# Side-chain changes at the interface of a nanobody and a Dabb family protein

## The starting design

The starting design is a nanobody (VHH) modelled with its CDR2 and CDR3 loops against a Dabb family protein from Actinomycetaceae.

Target sequence: MLRHVVMWKISADKLGSNAVREDVAERLSAELRALVGVVPGIIDLQAGPNCMNDEENWDFGLVVDFEDEEALRNYAVHPAHLEVVKQIRAVVSARVAVDFKF

Starting nanobody: QVQLQESGGGLVQAGGSLRLSCKASGITLSKLDTTWYRQAPGKERELVALISYWGGILTVDSVKGRFTISRDNVQNTVYLEMNNLKPEDTAVYYCNAFDNNTMDDYWGQGTQVTVSS

Predicted starting complex, target first:
């Protein structure tokens, strides 16, 4: 199996004046969780905002498991996933990821 | 300096073919997601086809089977091969490259495709 781990940092500059960082992190996490049952090949998915009071922590993250590399590639280009990516791009300044077999 | 340069647009009769090119300088397209968008007059810009840096491909249903996206890593160029063109394919076609790590977004100037009936 393949595990895809991602973390994002929300950009203060990209947020509108009425936007709350924590609310945005939760909304995007919920949209990521909603991909379960919509995108084929997701074995398990967990996403959520940072919950610890540490300014060095990033703002929200994702752990998703796939059968193999092909399933991850299909996820990456799936229309439902791309719609979530579009919303993430609008407010995020940085992304890091690791993919590993287990 | 980063540049994306589209070429290959023009006027073509319905049923004809065109190949669009998006040549990059200052960035490496094999490390980026590259997307062809199009925008018809009075309409919103819409995604047509995407090739991810992993090589995954998406083509929207309205052009599936007629349009093919590909990447040449040696030429640092992404192509859109358009076959069996229809008048409704008339639009300005834009190349976009996106870096998933830096969140940087790059756009070309666009190339006009006009399909006559």
């Amino acid at each position: 199996m393949l595990r895809h781990v991602v973390m994002w940092k929300i950009s203060a500059d990209k947020l509108g004046s009425n936007a709350v960082r924590e609310d945005v992190a939760e909304r995007l996490s919920a949209e990521l969780r909603a991909l379960v049952g919509v995108v084929p090949g997701i074995i398990d998915l967990q996403a959520g905002p940072n919950c610890m009071n540490d300014e060095e922590n990033w703002d929200f993250g994702l752990v998703v498991d796939f059968e193999d590399e092909e399933a991850l590639r299909n996820y990456a280009v799936h229309p439902a996933h791309l719609e979530v990516v579009k919303q993430i791009r609008a407010v995020v300044s940085a992304r890091v990821a690791v993919d590993f077999k287990f | 300096q980063v540049q994306l340069q589209e070429s290959g647009g023009g006027l073509v009769q319905a049923g004809g073919s065109l190949r669009l090119s998006c040549k990059a300088s200052g960035i490496t397209l094999s490390k980026l997601d590259t997307t062809w968008y199009r925008q018809a007059p009075g309409k919103e810009r819409e995604l047509v086809a995407l090739i991810s840096y992993w090589g995954g491909i998406l083509t929207v249903d309205s052009v599936k089977g007629r349009f093919t996206i590909s990447r040449d890593n040696v030429q640092n160029t992404v192509y859109l091969e358009m076959n069996n063109l229809k008048p409704e394919d008339t639009a300005v076609y834009y190349c976009n490259a996106f870096d998933n790590n830096t969140m940087d977004d790059y756009w070309g100037q666009g190339t006009q495709v006009t399909v006559s009936s």

Residues are numbered sequentially along each chain, not by an antibody scheme. CDR2 rests on a helical surface of the target, with Leu50 against target Leu82, Trp54 against target Leu72, Arg73 and Ala76, and Leu58 against target Pro79 and Leu82. In CDR3, Phe98 lies against target Arg89, and Asp105 forms a salt bridge with the same arginine. Binder Met103 covers target Arg89, Val92, Ser93 and Ala94, while binder Asn101 shares a backbone-to-backbone hydrogen bond with Arg95 in a target strand.

All structures and effects on binding described here come from computation, and none from experiment. Each variant makes one change to the working design, the best design so far, and the change is kept only if it improves the prediction.

## Contacts around target Val77 and Arg95

The first variant carries Ile57→Val in CDR2, where the isoleucine only grazes target Val77. The change is predicted to be harmless, with no real gain. The valine cannot be placed reliably, but trimming a side chain with so little contact probably costs little.

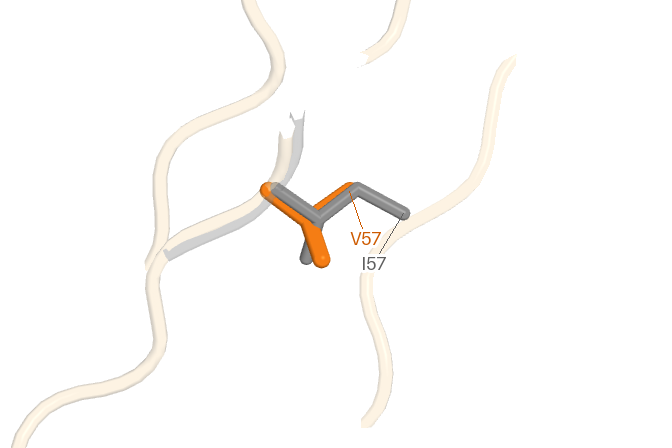
Ile57→Val, with the old side chain in gray and the new one in orange; target residues, blue in close-ups, are too distant to be drawn here. Throughout, dashed lines are the polar contacts of just the one model drawn; the discussion ignores those that don't recur across predictions.

Asn101→Asp alters the CDR3 residue whose backbone bonds to that of target Arg95. This is predicted to diminish binding. The aspartate's position is uncertain, so no specific contact explains the loss. Although aspartate has the same backbone and nearly the same shape, its charge may be poorly accommodated here.

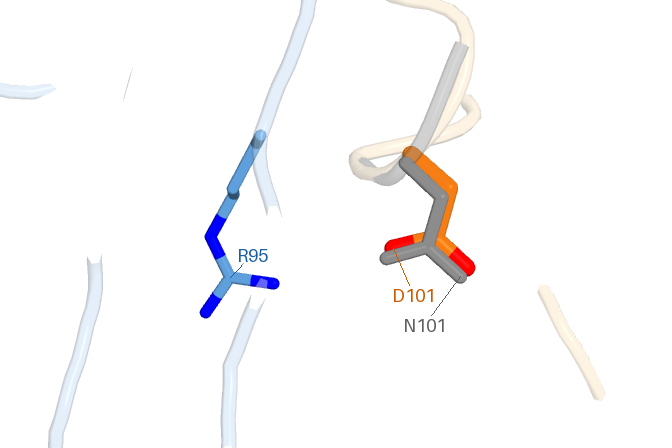
Asn101→Asp beside target Arg95.

Ile57→Thr puts a small polar residue in place of the isoleucine that brushes target Val77. The predicted effect is neutral. Threonine keeps the faint contact, and binder Met103 loses its contact with target Ala94 at no evident cost. Position 57 seems to lie at the fringe of the interface.

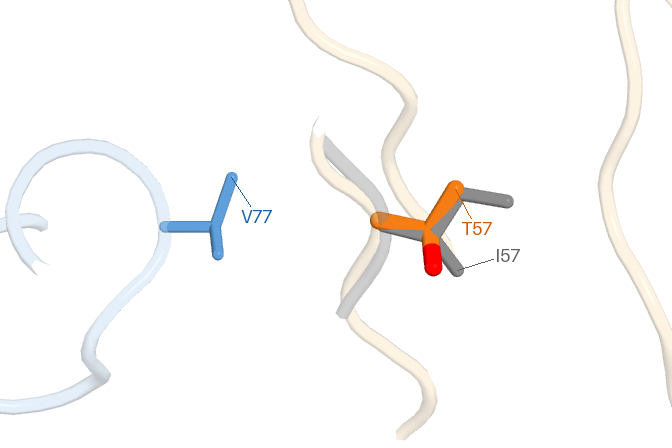
Ile57→Thr beside target Val77.

## CDR3 along target residues 89 to 94

Binder Asn96 is only just in contact with target Arg89, and Asn96→Asp gives it a negative charge. Binding is predicted to stay about the same. The aspartate forms a salt bridge with Arg89, and binder Met103 gains contact with target Arg95. The new attraction may be offset by the cost of drawing charged groups out of water.

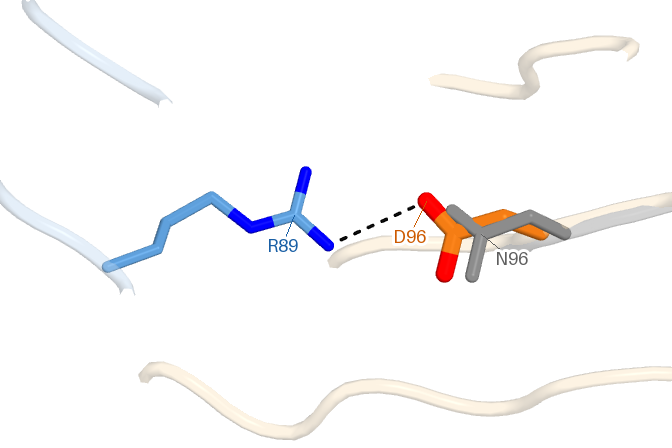
Asn96→Asp beside target Arg89.

Thr102→Ser removes a methyl group from a residue that skims target Ser93. It is predicted to be harmless but offers no advantage. Serine touches Ser93 just as lightly, suggesting that the methyl contributes little. Elsewhere, a backbone hydrogen bond appears between binder Trp54 and target Arg73.

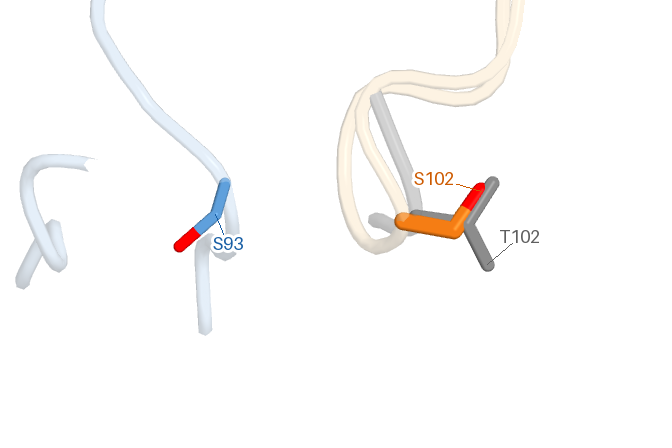
Thr102→Ser beside target Ser93.

Met103→Glu replaces the side chain spread across target Arg89, Val92, Ser93 and Ala94. The change is predicted to be harmful. The model gives no dependable placement for the glutamate. A plausible reason for the loss is that a carboxylate suits this partly nonpolar patch poorly, even with an arginine nearby.

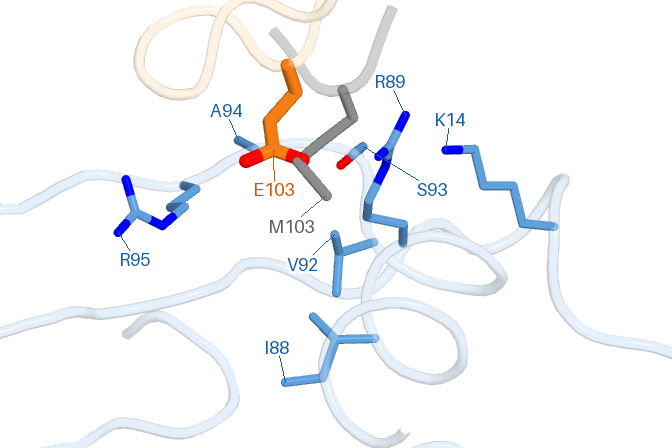
Met103→Glu among target residues including Arg89, Val92, Ser93 and Ala94.

## CDR2 on the helical surface

In Leu50→Asp, a short acidic residue takes the place of the leucine resting on target Leu82. Predicted binding diminishes, and the starting design remains the working design. Where the aspartate settles is unclear, but it probably cannot replace the hydrophobic contact between two leucines.

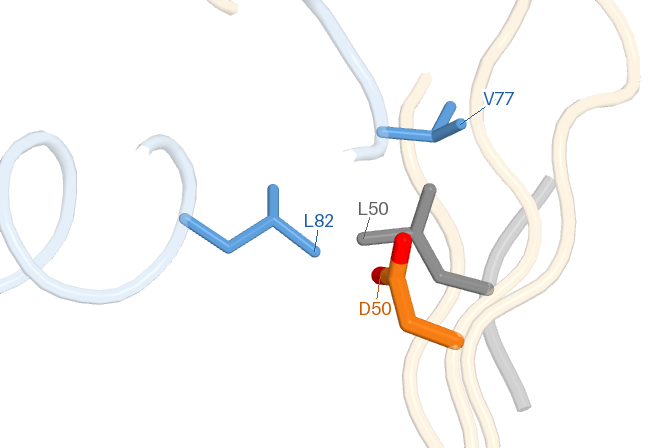
Leu50→Asp with target Val77 and Leu82.

Trp54→Tyr exchanges the aromatic ring that lies against target Leu72, Arg73 and Ala76. It is predicted to boost binding greatly, and this variant becomes the working design. Tyrosine keeps those contacts and adds a hydrogen bond to target Asp99. Nearby, binder Leu50 gains target Val77, while binder Leu58 and Met103 lose target Pro79 and Ala94, respectively. The likely advantage is that tyrosine offers both a ring for the helix surface and a hydroxyl suited to a carboxylate, although the shifts in packing may also contribute.

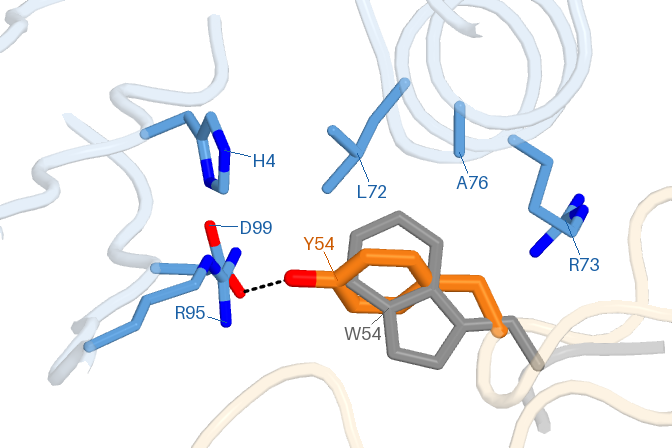
Trp54→Tyr with target His4, Leu72, Arg73, Ala76, Arg95 and Asp99.

With Tyr54 in place, Ile57→Thr again changes the residue that lightly touches target Val77. It is predicted to be harmless, without enough benefit to be kept. The threonine's contact with Val77 is equally marginal, which probably accounts for the indifference.

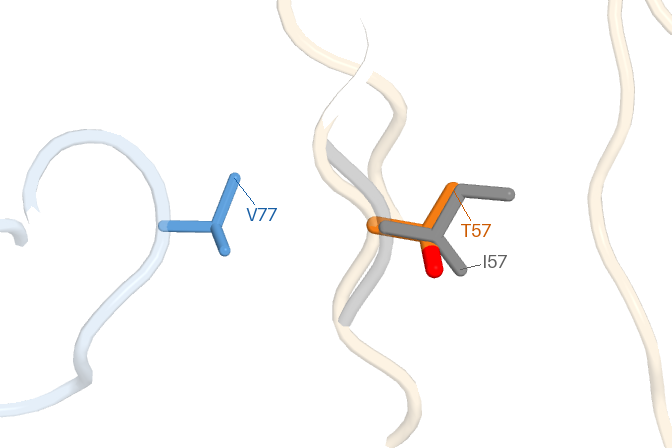
Ile57→Thr near target Val77.

## CDR3 around target Ser93 and Arg89

Thr102→Ile places a larger, nonpolar side chain where threonine just reaches target Ser93. This variant is predicted to have diminished binding. Isoleucine makes no closer contact with Ser93. Binder Met103 gains target Ala94 and Arg95, but binder Asn101 loses a hydrogen bond to Arg95. Since serine was tolerated, the added bulk or missing hydroxyl may shift the loop unfavorably.

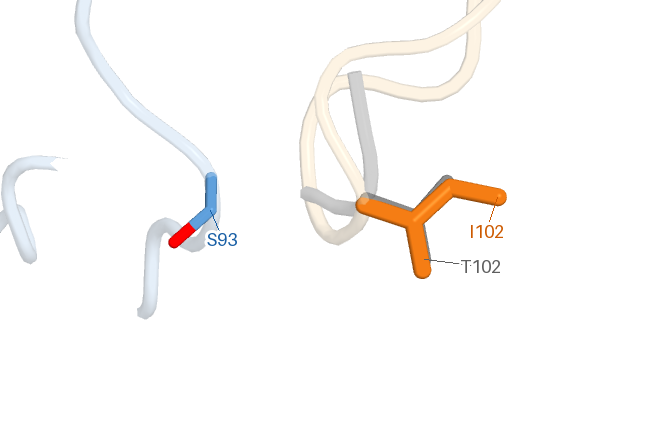
Thr102→Ile beside target Ser93.

Met103→Gln changes a residue that now lies against target Arg89, Val92 and Ser93. The change is predicted to be harmless, and methionine stays. Glutamine retains Val92 and Ser93 but gives up the packing with Arg89. The contrast with glutamate, tried before Tyr54 was present, suggests that the site accepts polarity more readily than negative charge.

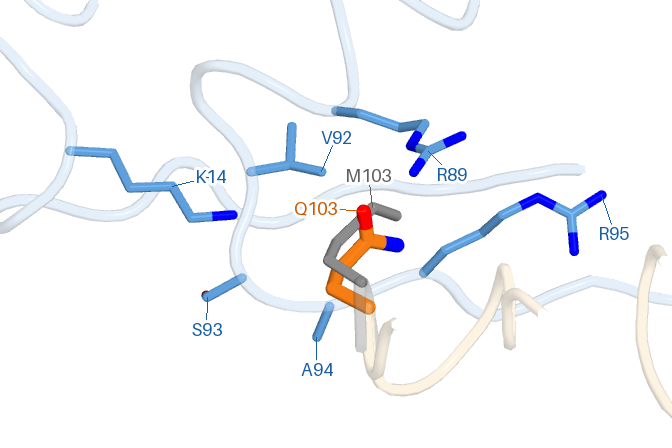
Met103→Gln among target residues including Arg89, Val92 and Ser93.

Phe98→Glu swaps the ring lying against target Arg89 for an acidic side chain. It is predicted to be helpful, and Glu98 joins Tyr54 in the working design. Glutamate maintains the packing and forms a salt bridge with Arg89, while binder Asp105 loses its own. Binder Asp99, Met103 and Asp104 each gain a backbone hydrogen bond to that arginine. Because the added salt bridge from position 96 brought no gain, the benefit may come from the way the whole loop now holds Arg89.

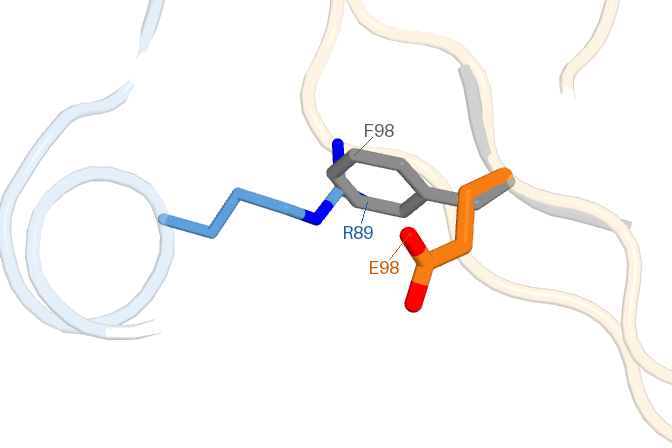
Phe98→Glu beside target Arg89.

## CDR2 around target Arg73, Val77 and Pro79

Gly56→Asp adds a side chain where glycine makes only glancing contact with target Arg73 and Val77. The change is predicted to be harmful. Aspartate contacts both and forms a salt bridge with Arg73, to which binder Tyr54 also gains a backbone hydrogen bond. However, Tyr54 loses target Leu72 and Ala76, and binder Leu50 loses target Val77. Making room for the side chain seems to disturb packing that is worth more than the new polar contacts.

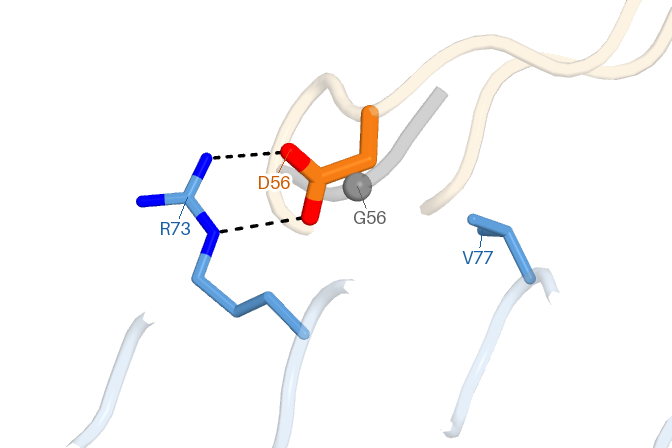
Gly56→Asp with target Arg73 and Val77.

Ile57→Thr recurs in the design carrying Tyr54 and Glu98, where the isoleucine still grazes target Val77. Predicted binding is essentially unchanged. Threonine makes the same slight contact, consistent with a position that contributes little in any of these backgrounds.

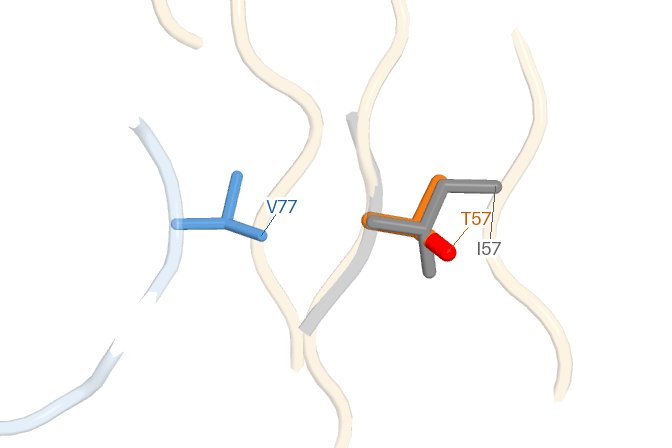
Ile57→Thr shown with target Val77.

Leu58→Val shortens a side chain that, in the working design, spans target Val77 and Pro79. It is predicted to diminish binding sharply. Valine still meets Val77 but no longer reaches Pro79. Both side chains are hydrophobic, so reach and shape probably matter here. The lost contact may not be the whole explanation, since it also disappeared with Trp54→Tyr.

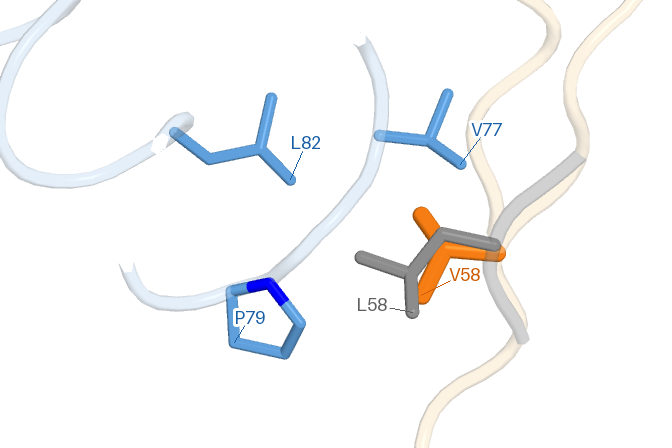
Leu58→Val with target Val77, Pro79 and Leu82.

## CDR3 over target Val92

Met103→Leu replaces a residue that rests on target Arg89, Val92 and Ser93 and makes a backbone hydrogen bond to Arg89. This change is predicted to be harmful. Leucine preserves all of these interactions and adds target Ala94, so the contacts do not explain the result. Its branched shape may fit less comfortably than the flexible chains of methionine and glutamine.

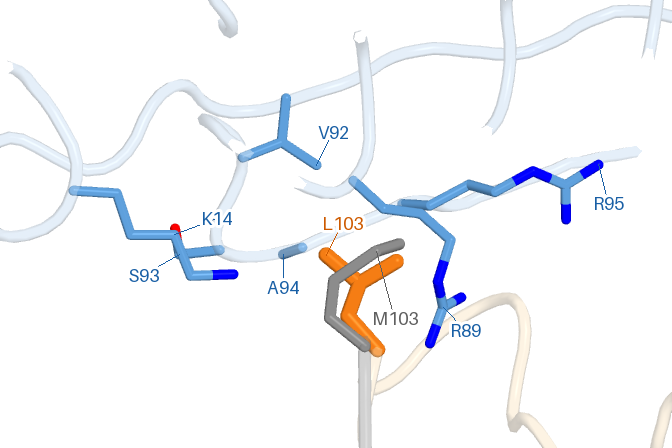
Met103→Leu among target residues including Arg89, Val92, Ser93 and Ala94.

## The whole interface

The best design carries Trp54→Tyr and Phe98→Glu. It is predicted to bind far better than the starting design, and its interface is modelled with confidence.

Final nanobody: QVQLQESGGGLVQAGGSLRLSCKASGITLSKLDTTWYRQAPGKERELVALISYYGGILTVDSVKGRFTISRDNVQNTVYLEMNNLKPEDTAVYYCNAEDNNTMDDYWGQGTQVTVSS

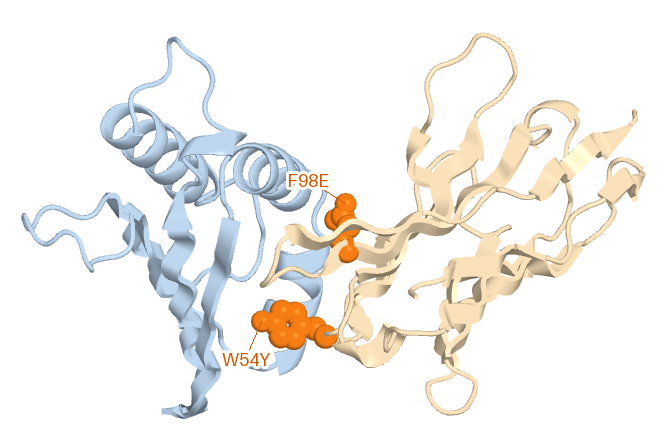
The final complex, with the target in pale blue, the binder in pale orange and the side chains from Trp54→Tyr and Phe98→Glu as orange spheres.

On the target's helical surface, the predictions favor nonpolar packing supported by a well-placed hydrogen bond. Binder position 54 does better with tyrosine, which covers target Leu72, Arg73 and Ala76 while bonding to target Asp99. Leucines at binder positions 50 and 58 together cover target Val77, Pro79 and Leu82, and glycine at 56 appears to leave room for the packing around it. Position 57 accepts isoleucine, valine or threonine.

In CDR3, the predictions favor surrounding target Arg89 with a glutamate at binder position 98 and backbone hydrogen bonds from binder residues 99, 103 and 104. They also favor a neutral asparagine at 101 against target Arg95, a small hydroxyl-bearing residue at 102, and a flexible, uncharged methionine or glutamine at 103.

The changes to avoid are shortening Leu58, placing isoleucine at 102 or leucine at 103, and introducing acidic residues at 50, 56, 101 or 103. Although this site presents several arginines, added negative charge is predicted to help only at position 98 among those tried, where the salt bridge comes with preserved packing and new backbone hydrogen bonds.